# Changing a helical minibinder against a bacterial DUF2141 domain-containing protein

Target sequence: MLLLGLAGQGKAMDVDVIARGLRNHEGSVLFALFIEPRGFPGRGELAAMRVEVPIDADQVQARFSDVPDGQALAVAVLHDEDGDKRMATGLFGMPKEGFGVSRNPRILFGPPRFEDARLVPVPGQPIIIDMKYF

Starting binder sequence: NRMEENFKEIFDLAYELLDMATDPKIKQKLREDIKEAEMVLRNYRKLRKEDIQNGDYEKLEKKEERLYELYKGAKRKLMRVKRKLEQ

Predicted structure:
């Protein structure tokens, strides 16, 4: 269900996302779930759903509730060490803070694209994202 | 090759700006930009070598097209810094 204002019907699921390999426990982890390319990965305000999780271990978990079953999506995860809630990027668009996306594509030049991270979640199977630091 | 020349242009411009700048925050940003450009160039060289070894020339062409767009953006950003420093 649903973007606000929509009456959605059909099966829904919880999508669990695990961000692992955090280099420290400063700040928090921002999870952003996108259902379309627009804004992916750095404009979390354009994501369909967002969760901020405090850090008490070198991995953390977020849950996205009521995701339509069969929904293709991508998740971006930011280790927001200084609390500014923004993905800082450099001259070529490389992330400056700990960062990861679903499917764990190599991030070698420029930000990952939605199609590189796109998947259909499987009920009961969490999405594992390995954090990268640059 | 042409991508190497593009990166040389970026480095030349960034070092020129580093010499012109007096604000420590601008200097630090430029040093970070140079470090990022070095990393991106290293990654490009590795990916290019892999694609050539595997005969994957279509993949290489797509990577070079994307990197050229990023280079144009990087150049525009550095030119904006240059204009501000010249005021």
């Amino acid at each position: 269900m649903l973007l606000l204002g929509l009456a959605g019907q059909g099966k829904a699921m919880d999508v669990d996302v695990i961000a692992r390999g955090l280099r420290n426990h400063e700040g928090s982890v921002l999870f952003a779930l996108f259902i379309e390319p627009r804004g992916f990965p750095g404009r979390g305000e354009l994501a369909a759903m967002r969760v901020e999780v405090p850090i008490d271990a070198d991995q953390v978990q977020a849950r996205f509730s009521d995701v339509p079953d069969g929904q293709a999506l991508a998740v971006a995860v930011l280790h927001d060490e200084d609390g500014d809630k923004r993905m800082a990027t450099g001259l070529f668009g490389m992330p400056k803070e700990g960062f990861g996306v679903s499917r764990n594509p190599r991030i070698l030049f420029g930000p990952p694209r939605f199609e590189d991270a796109r998947l259909v979640p499987v009920p009961g199977q969490p999405i594992i994202i390995d954090m990268k630091y640059f | 090759n042409r991508m190497e020349e593009n990166f040389k242009e970026i480095f030349d411009l960034a070092y020129e700006l580093l010499d012109m700048a007096t604000d420590p925050k601008i200097k630090q940003k430029l040093r970070e930009d140079i470090k990022e450009a070095e990393m991106v160039l290293r990654n490009y060289r590795k990916l290019r070598k892999e694609d050539i070894q595997n005969g994957d020339y279509e993949k290489l062409e797509k990577k070079e097209e994307r990197l050229y767009e990023l280079y144009k953006g990087a150049k525009r950003k550095l030119m904006r810094v240059k204009r501000k420093l010249e005021q």

All structures and effects of sequence changes described here were computed, not measured.

## Round 1: F7L + E36A + A74E

This combination was predicted to be strongly deleterious, and no reliable complex emerged. In the starting binder, Phe7 lay against target Phe92, and Ala74 against target Leu91 and Phe92. Binder Glu36 hydrogen-bonded to the target loop's backbone from Leu91 to Met94. Alanine cannot make those side-chain bonds, and glutamate at 74 would put a charge beside hydrophobic residues. Either could explain the result.

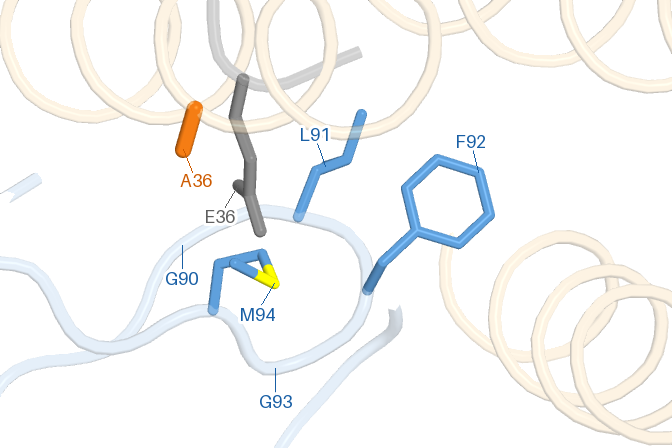
E36A beside target Gly90 to Met94, with the old side chain gray, the new one orange and the target blue. Only one of the repeated predictions is pictured each time, with dashes for its possible hydrogen bonds; some don't hold up in repeat predictions, and the text doesn't count them.

## Round 2: V40K + R66D + L67F

Predicted binding was much weaker, again without a dependable pose. Binder Val40 had touched target Phe92 and Phe109, Leu67 had touched Phe109, and Arg66 had bonded to the backbone of target Pro111. Burying lysine between aromatic rings was a plausible cost, although the bulkier residue at 67 may also have mattered.

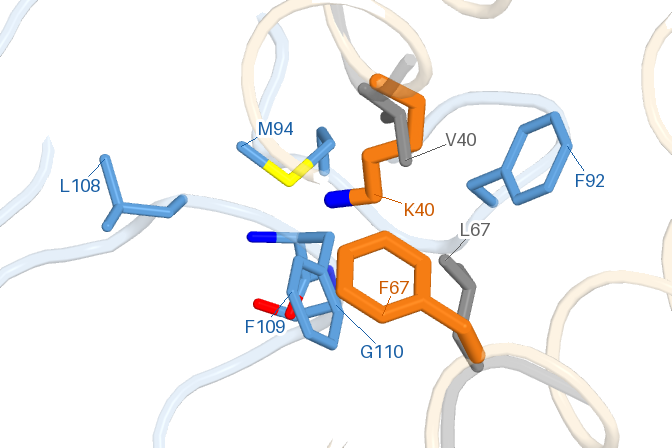
V40K and L67F laid onto the earlier design's pose, near target Phe92, Met94 and Phe109.

## Round 3: E32M + R66K + A74N

The variant was predicted to bind more weakly. Methionine at binder position 32 gave up the salt bridge to target Lys96. Lys66 rested on target Phe109 but lacked arginine's bond to Pro111. Asn74 kept target Leu91 and lost Phe92, while nearby binder Lys77 lost its bond to the Leu91 backbone. New contacts elsewhere apparently did not compensate.

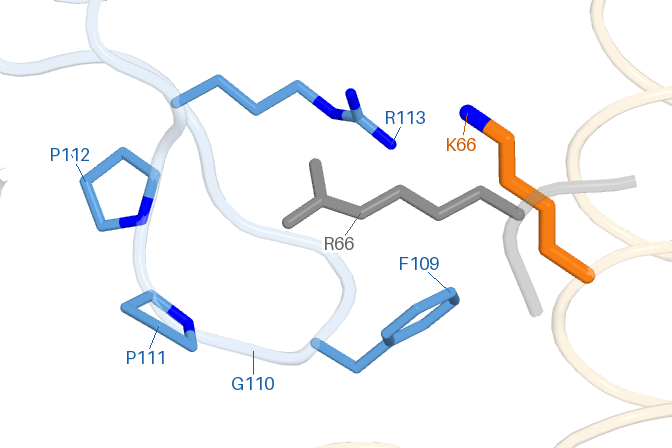
R66K beside target Phe109 to Arg113.

## Round 4: K29M + A37L + K77Q

These changes were predicted to be deleterious. Met29 removed a binder charge from near the like-charged target Lys96, and Leu37 reached target Leu91 as well as Phe92. Gln77 still touched Leu91 but no longer bonded to its backbone. That lost bond, or crowding at position 37, may have outweighed the added hydrophobic contact.

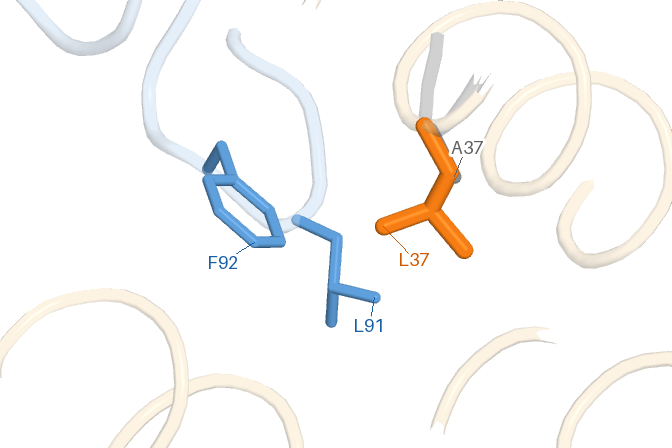
A37L beside target Leu91 and Phe92.

## Round 5: K29Y + Y71W

The pair was predicted to be neutral. Binder Tyr29 made no lasting contact, and Trp71 only grazed target Phe92, as tyrosine had. Removing the charge near target Lys96 brought no evident benefit, suggesting that both positions were peripheral. The starting design remained the parent sequence.

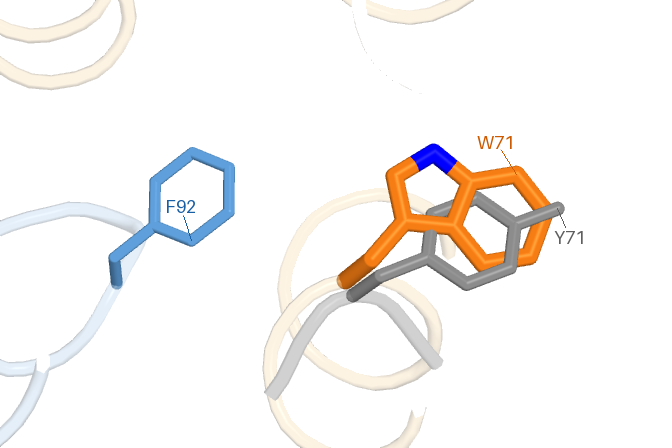
Y71W near target Phe92.

## Round 6: E32Q + L47A + R66D

Predicted binding was essentially unchanged. Binder Gln32 replaced the salt bridge to target Lys96 with a hydrogen bond. Ala47 lost target Phe109 and hardly reached Leu108, while Asp66 gave up the contacts with target Pro111 and Arg113. Binder Tyr44 and Lys63 picked up Phe109 and Leu108, respectively, perhaps offsetting the losses. The changes were not kept, but R66D now seemed unlikely to explain round 2 by itself.

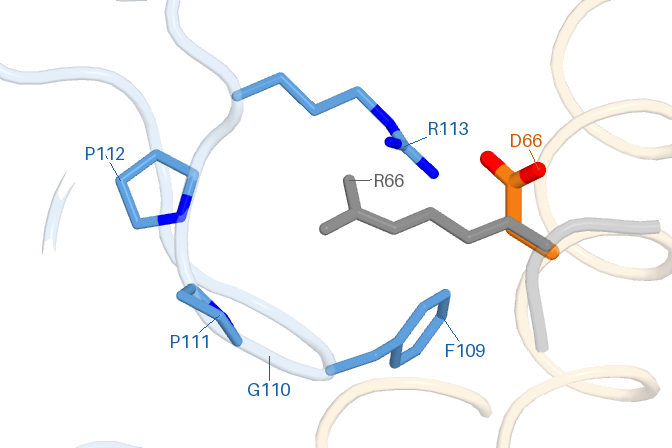
R66D beside target Phe109 to Arg113.

## Round 7: D33N + L67Y

This pair was predicted to bind more weakly than the parent sequence. Binder Asn33 still touched target Leu91, and Tyr67 still touched Phe109. Elsewhere, binder Val40 lost Phe109, Glu36 lost its bond to target Gly93, and Glu50 lost its salt bridge to target Arg106. Binder Lys77 gained a bond to the target's Gly90 backbone. A ring at 67 may have displaced the loop.

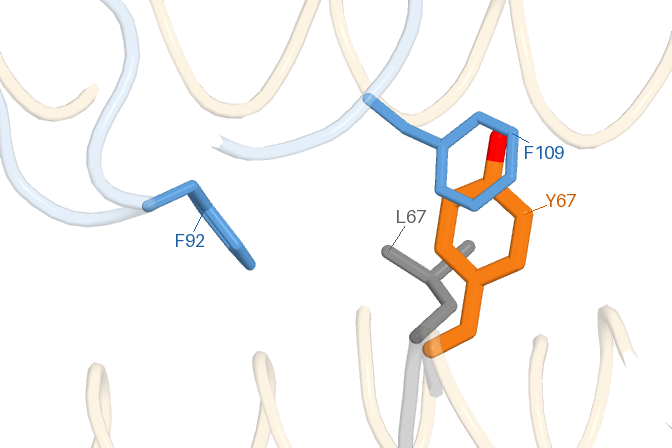
L67Y near target Phe92 and Phe109.

## Round 8: F7L + L67R

Predicted binding was stronger, and this variant became the parent sequence. Binder Leu7 touched both target Phe92 and Phe109, where phenylalanine had reached only Phe92. Arg67 kept the contact with Phe109, as arginine's long, flat-tipped side chain can against a ring.

Binder Tyr44 also met Phe109, and Arg66 gained a bond to its backbone. Binder Ala37 and Leu47 drew away from Phe92 and Phe109, respectively, and Glu36 lost its bond to target Gly93. Phe109 seemed better enclosed, though neither change could take sole credit. F7L's presence here pointed to its companions as the likelier problem in round 1.

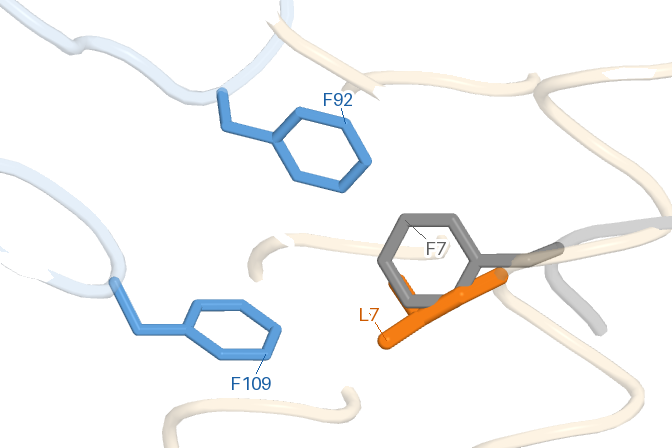
F7L beside target Phe92 and Phe109.

## Round 9: E32Q + Y44L

The changes were predicted to be strongly deleterious. Binder Gln32 again traded the salt bridge to target Lys96 for a hydrogen bond. Leu44 failed to reach target Phe109 as tyrosine had, and binder Leu7 lost that ring too. Since E32Q had been tolerated in round 6, albeit in another background, losing Tyr44 was the more probable cause.

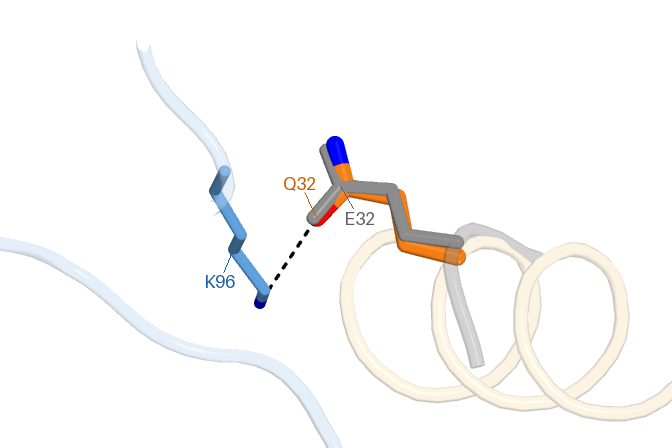
E32Q beside target Lys96.

## Round 10: A37V + V40A

The variant was predicted to bind much more weakly. Binder Val37 made fuller contact with target Phe92, and Ala40 still touched Phe92 and Phe109. However, binder Ile10 lost Phe92, and target Met94 lost both its contact with binder Met39 and its backbone bond to Glu36. Moving bulk from 40 to 37 may have unseated this loop.

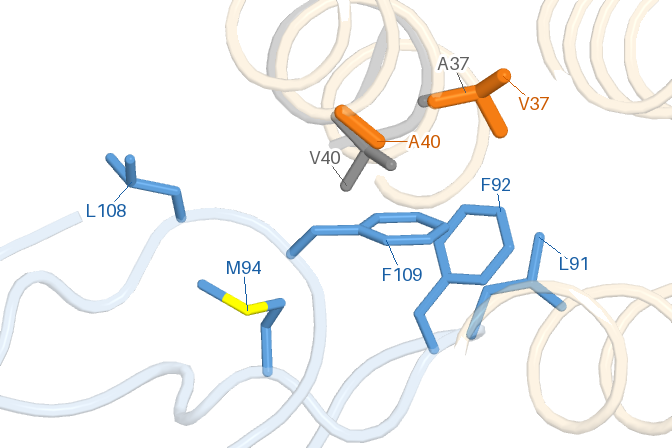
V40A and A37V near target Leu91, Phe92, Met94 and Phe109.

## Round 11: V40F + L47I + E50W

Predicted binding was far weaker. Binder Phe40 touched the same two target rings as valine, Ile47 added Phe109 to its Leu108 contact, and Trp50 abandoned the salt bridge to target Arg106. Binder Leu7 lost Phe109, Ile10 lost Phe92, and Glu36 lost its bond to target Met94. Phenylalanine may have been too large for position 40, though the missing salt bridge could also have contributed.

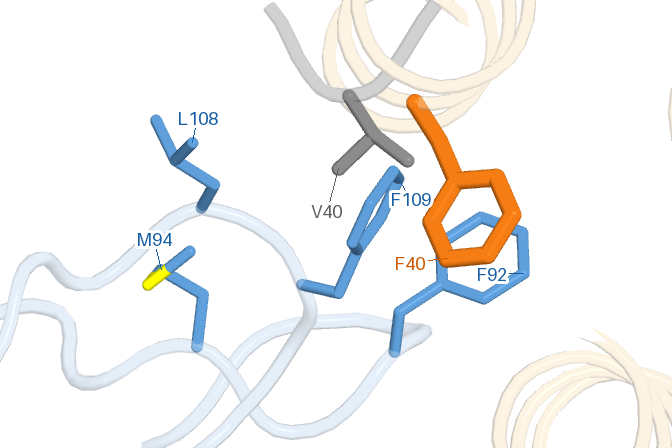
V40F among target Phe92, Met94, Leu108 and Phe109.

## Round 12: D19S + V40I + N54A

This set was predicted to be beneficial and was carried forward as the parent sequence. Binder Ile40 retained target Phe92 and Phe109 and also reached Met94. Isoleucine keeps valine's branched shape and adds one carbon, plausibly filling spare room. Positions 19 and 54 had no lasting target contact before or after, so V40I was the likeliest contributor, although it was never tried alone.

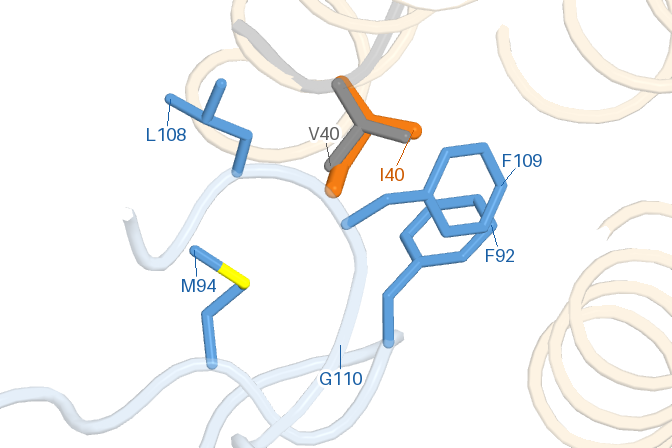
V40I among target Phe92, Met94, Leu108 and Phe109.

## Round 13: E32M + R67E

The pair was predicted to be highly deleterious. Binder Met32 lost the salt bridge to target Lys96. Glu67 still touched target Phe109, but binder Leu7 and Tyr44 no longer did, although Met3 gained that contact. A carboxylate generally suits a ring's face less well than arginine does, and the target has several positive residues nearby. Either change could have been costly.

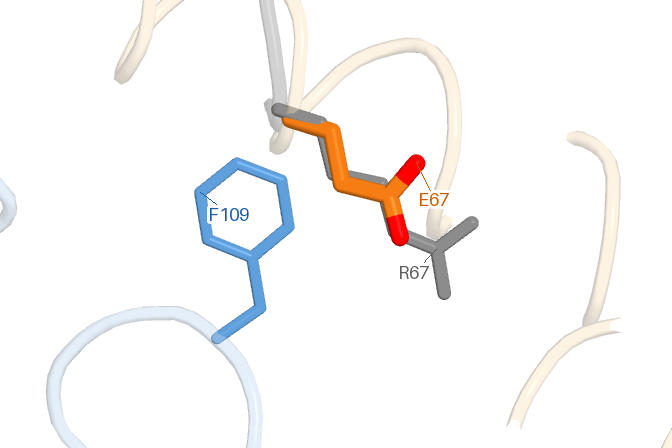
R67E beside target Phe109.

## Round 14: L7F + R66Y

Predicted binding was weaker. Restoring phenylalanine at binder position 7 preserved contact with target Phe92 and Phe109, so reaching both was not unique to leucine. Tyr66 kept the bond to target Pro111 and the contact with Arg113, without arginine's like charge, but lost the bond to the Phe109 backbone. That bond may have mattered in this parent sequence, though a poorer fit at 7 was also possible.

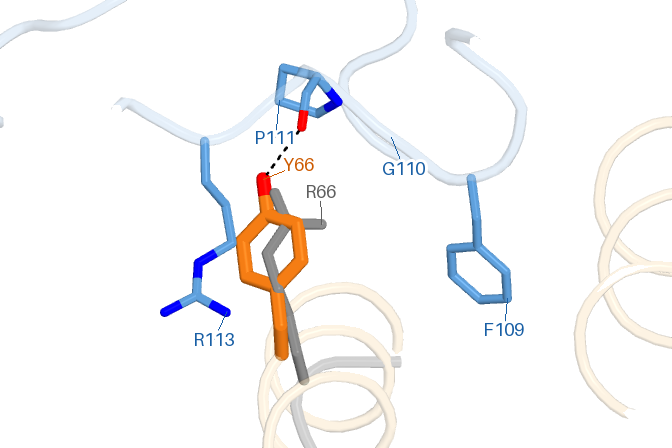
R66Y beside target Phe109, Pro111 and Arg113.

## Round 15: L47R + R67N

This variant was predicted to bind far more weakly. Binder Arg47 kept target Leu108 and also touched Arg106, bringing two positive groups together. The shorter Asn67 still met target Phe109, but binder Leu7 lost it. Charge repulsion and a looser enclosure of Phe109 were both plausible explanations.

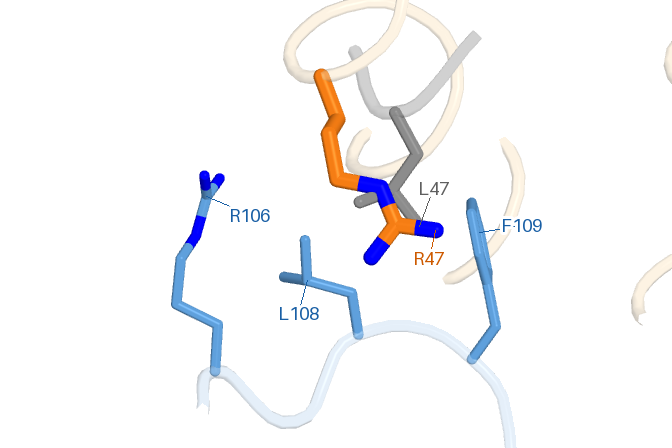
L47R near target Arg106, Leu108 and Phe109.

## Round 16: L70Y + A74G

These changes were predicted to be severely deleterious, and the binder could not be placed reliably. Its Leu70 had rested on target Phe109, and Ala74 on Leu91 and Phe92. Tyrosine may have crowded the site, while glycine removes a contacting methyl group and tends to destabilize helices.

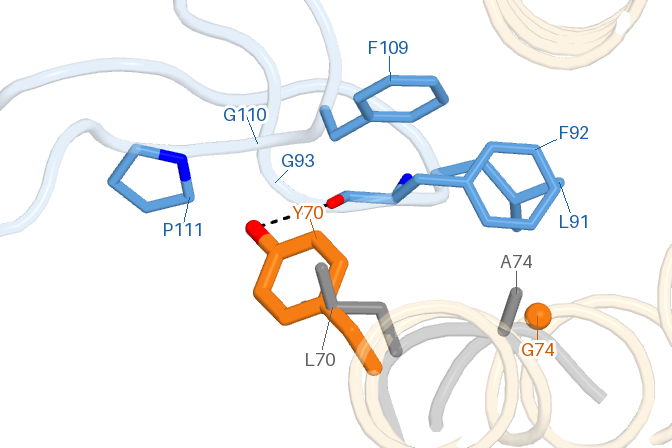
L70Y and A74G near target Leu91, Phe92 and Phe109.

## The resulting design

The best design came from round 12 and carried F7L + D19S + V40I + N54A + L67R. It was predicted to bind much more tightly than the starting binder, with a confidently modelled interface.

Final binder sequence: NRMEENLKEIFDLAYELLSMATDPKIKQKLREDIKEAEMILRNYRKLRKEDIQAGDYEKLEKKEERRYELYKGAKRKLMRVKRKLEQ

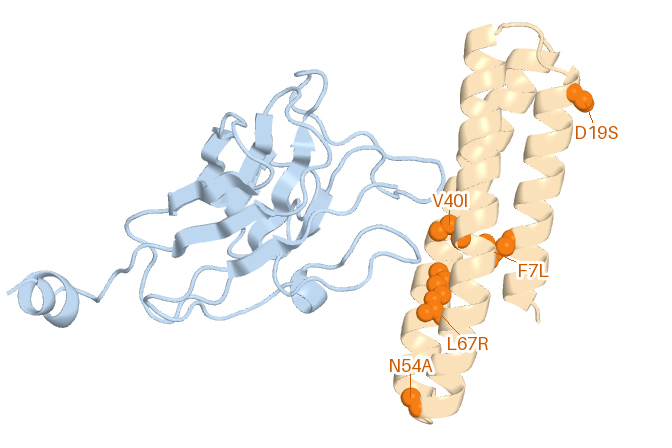
The final complex, with the target pale blue, the binder pale orange and the side chains that differ from the start as orange spheres.

## What this target wants from a binder

The predictions favor a fitted hydrophobic surface around the target's loop residues Leu91, Phe92, Met94, Leu108 and Phe109. At its center, binder position 40 appears to need a medium-sized branched side chain, preferably isoleucine. Leu7, Tyr44, Arg67 and Leu70 enclose Phe109, while small residues at 37 and 74 seem to leave room for Leu91 and Phe92. Most changes were combined, so these individual preferences are inferences.

The predictions also favor keeping the binder's hydrogen bonds to the loop backbones, made by Glu36, Asn43, Arg66 and Lys77, although Arg66 was replaceable in one early combination. At the edges, binder Glu32 and Glu50 complement target Lys96 and Arg106. Positions 29 and 71 appear tolerant.

The predictions argue against lysine, alanine or phenylalanine at binder position 40, aromatic, acidic or short polar residues at 67, and replacing Tyr44 or Ala74. Extra bulk at 37 and a positive charge near target Arg106 also look unfavorable.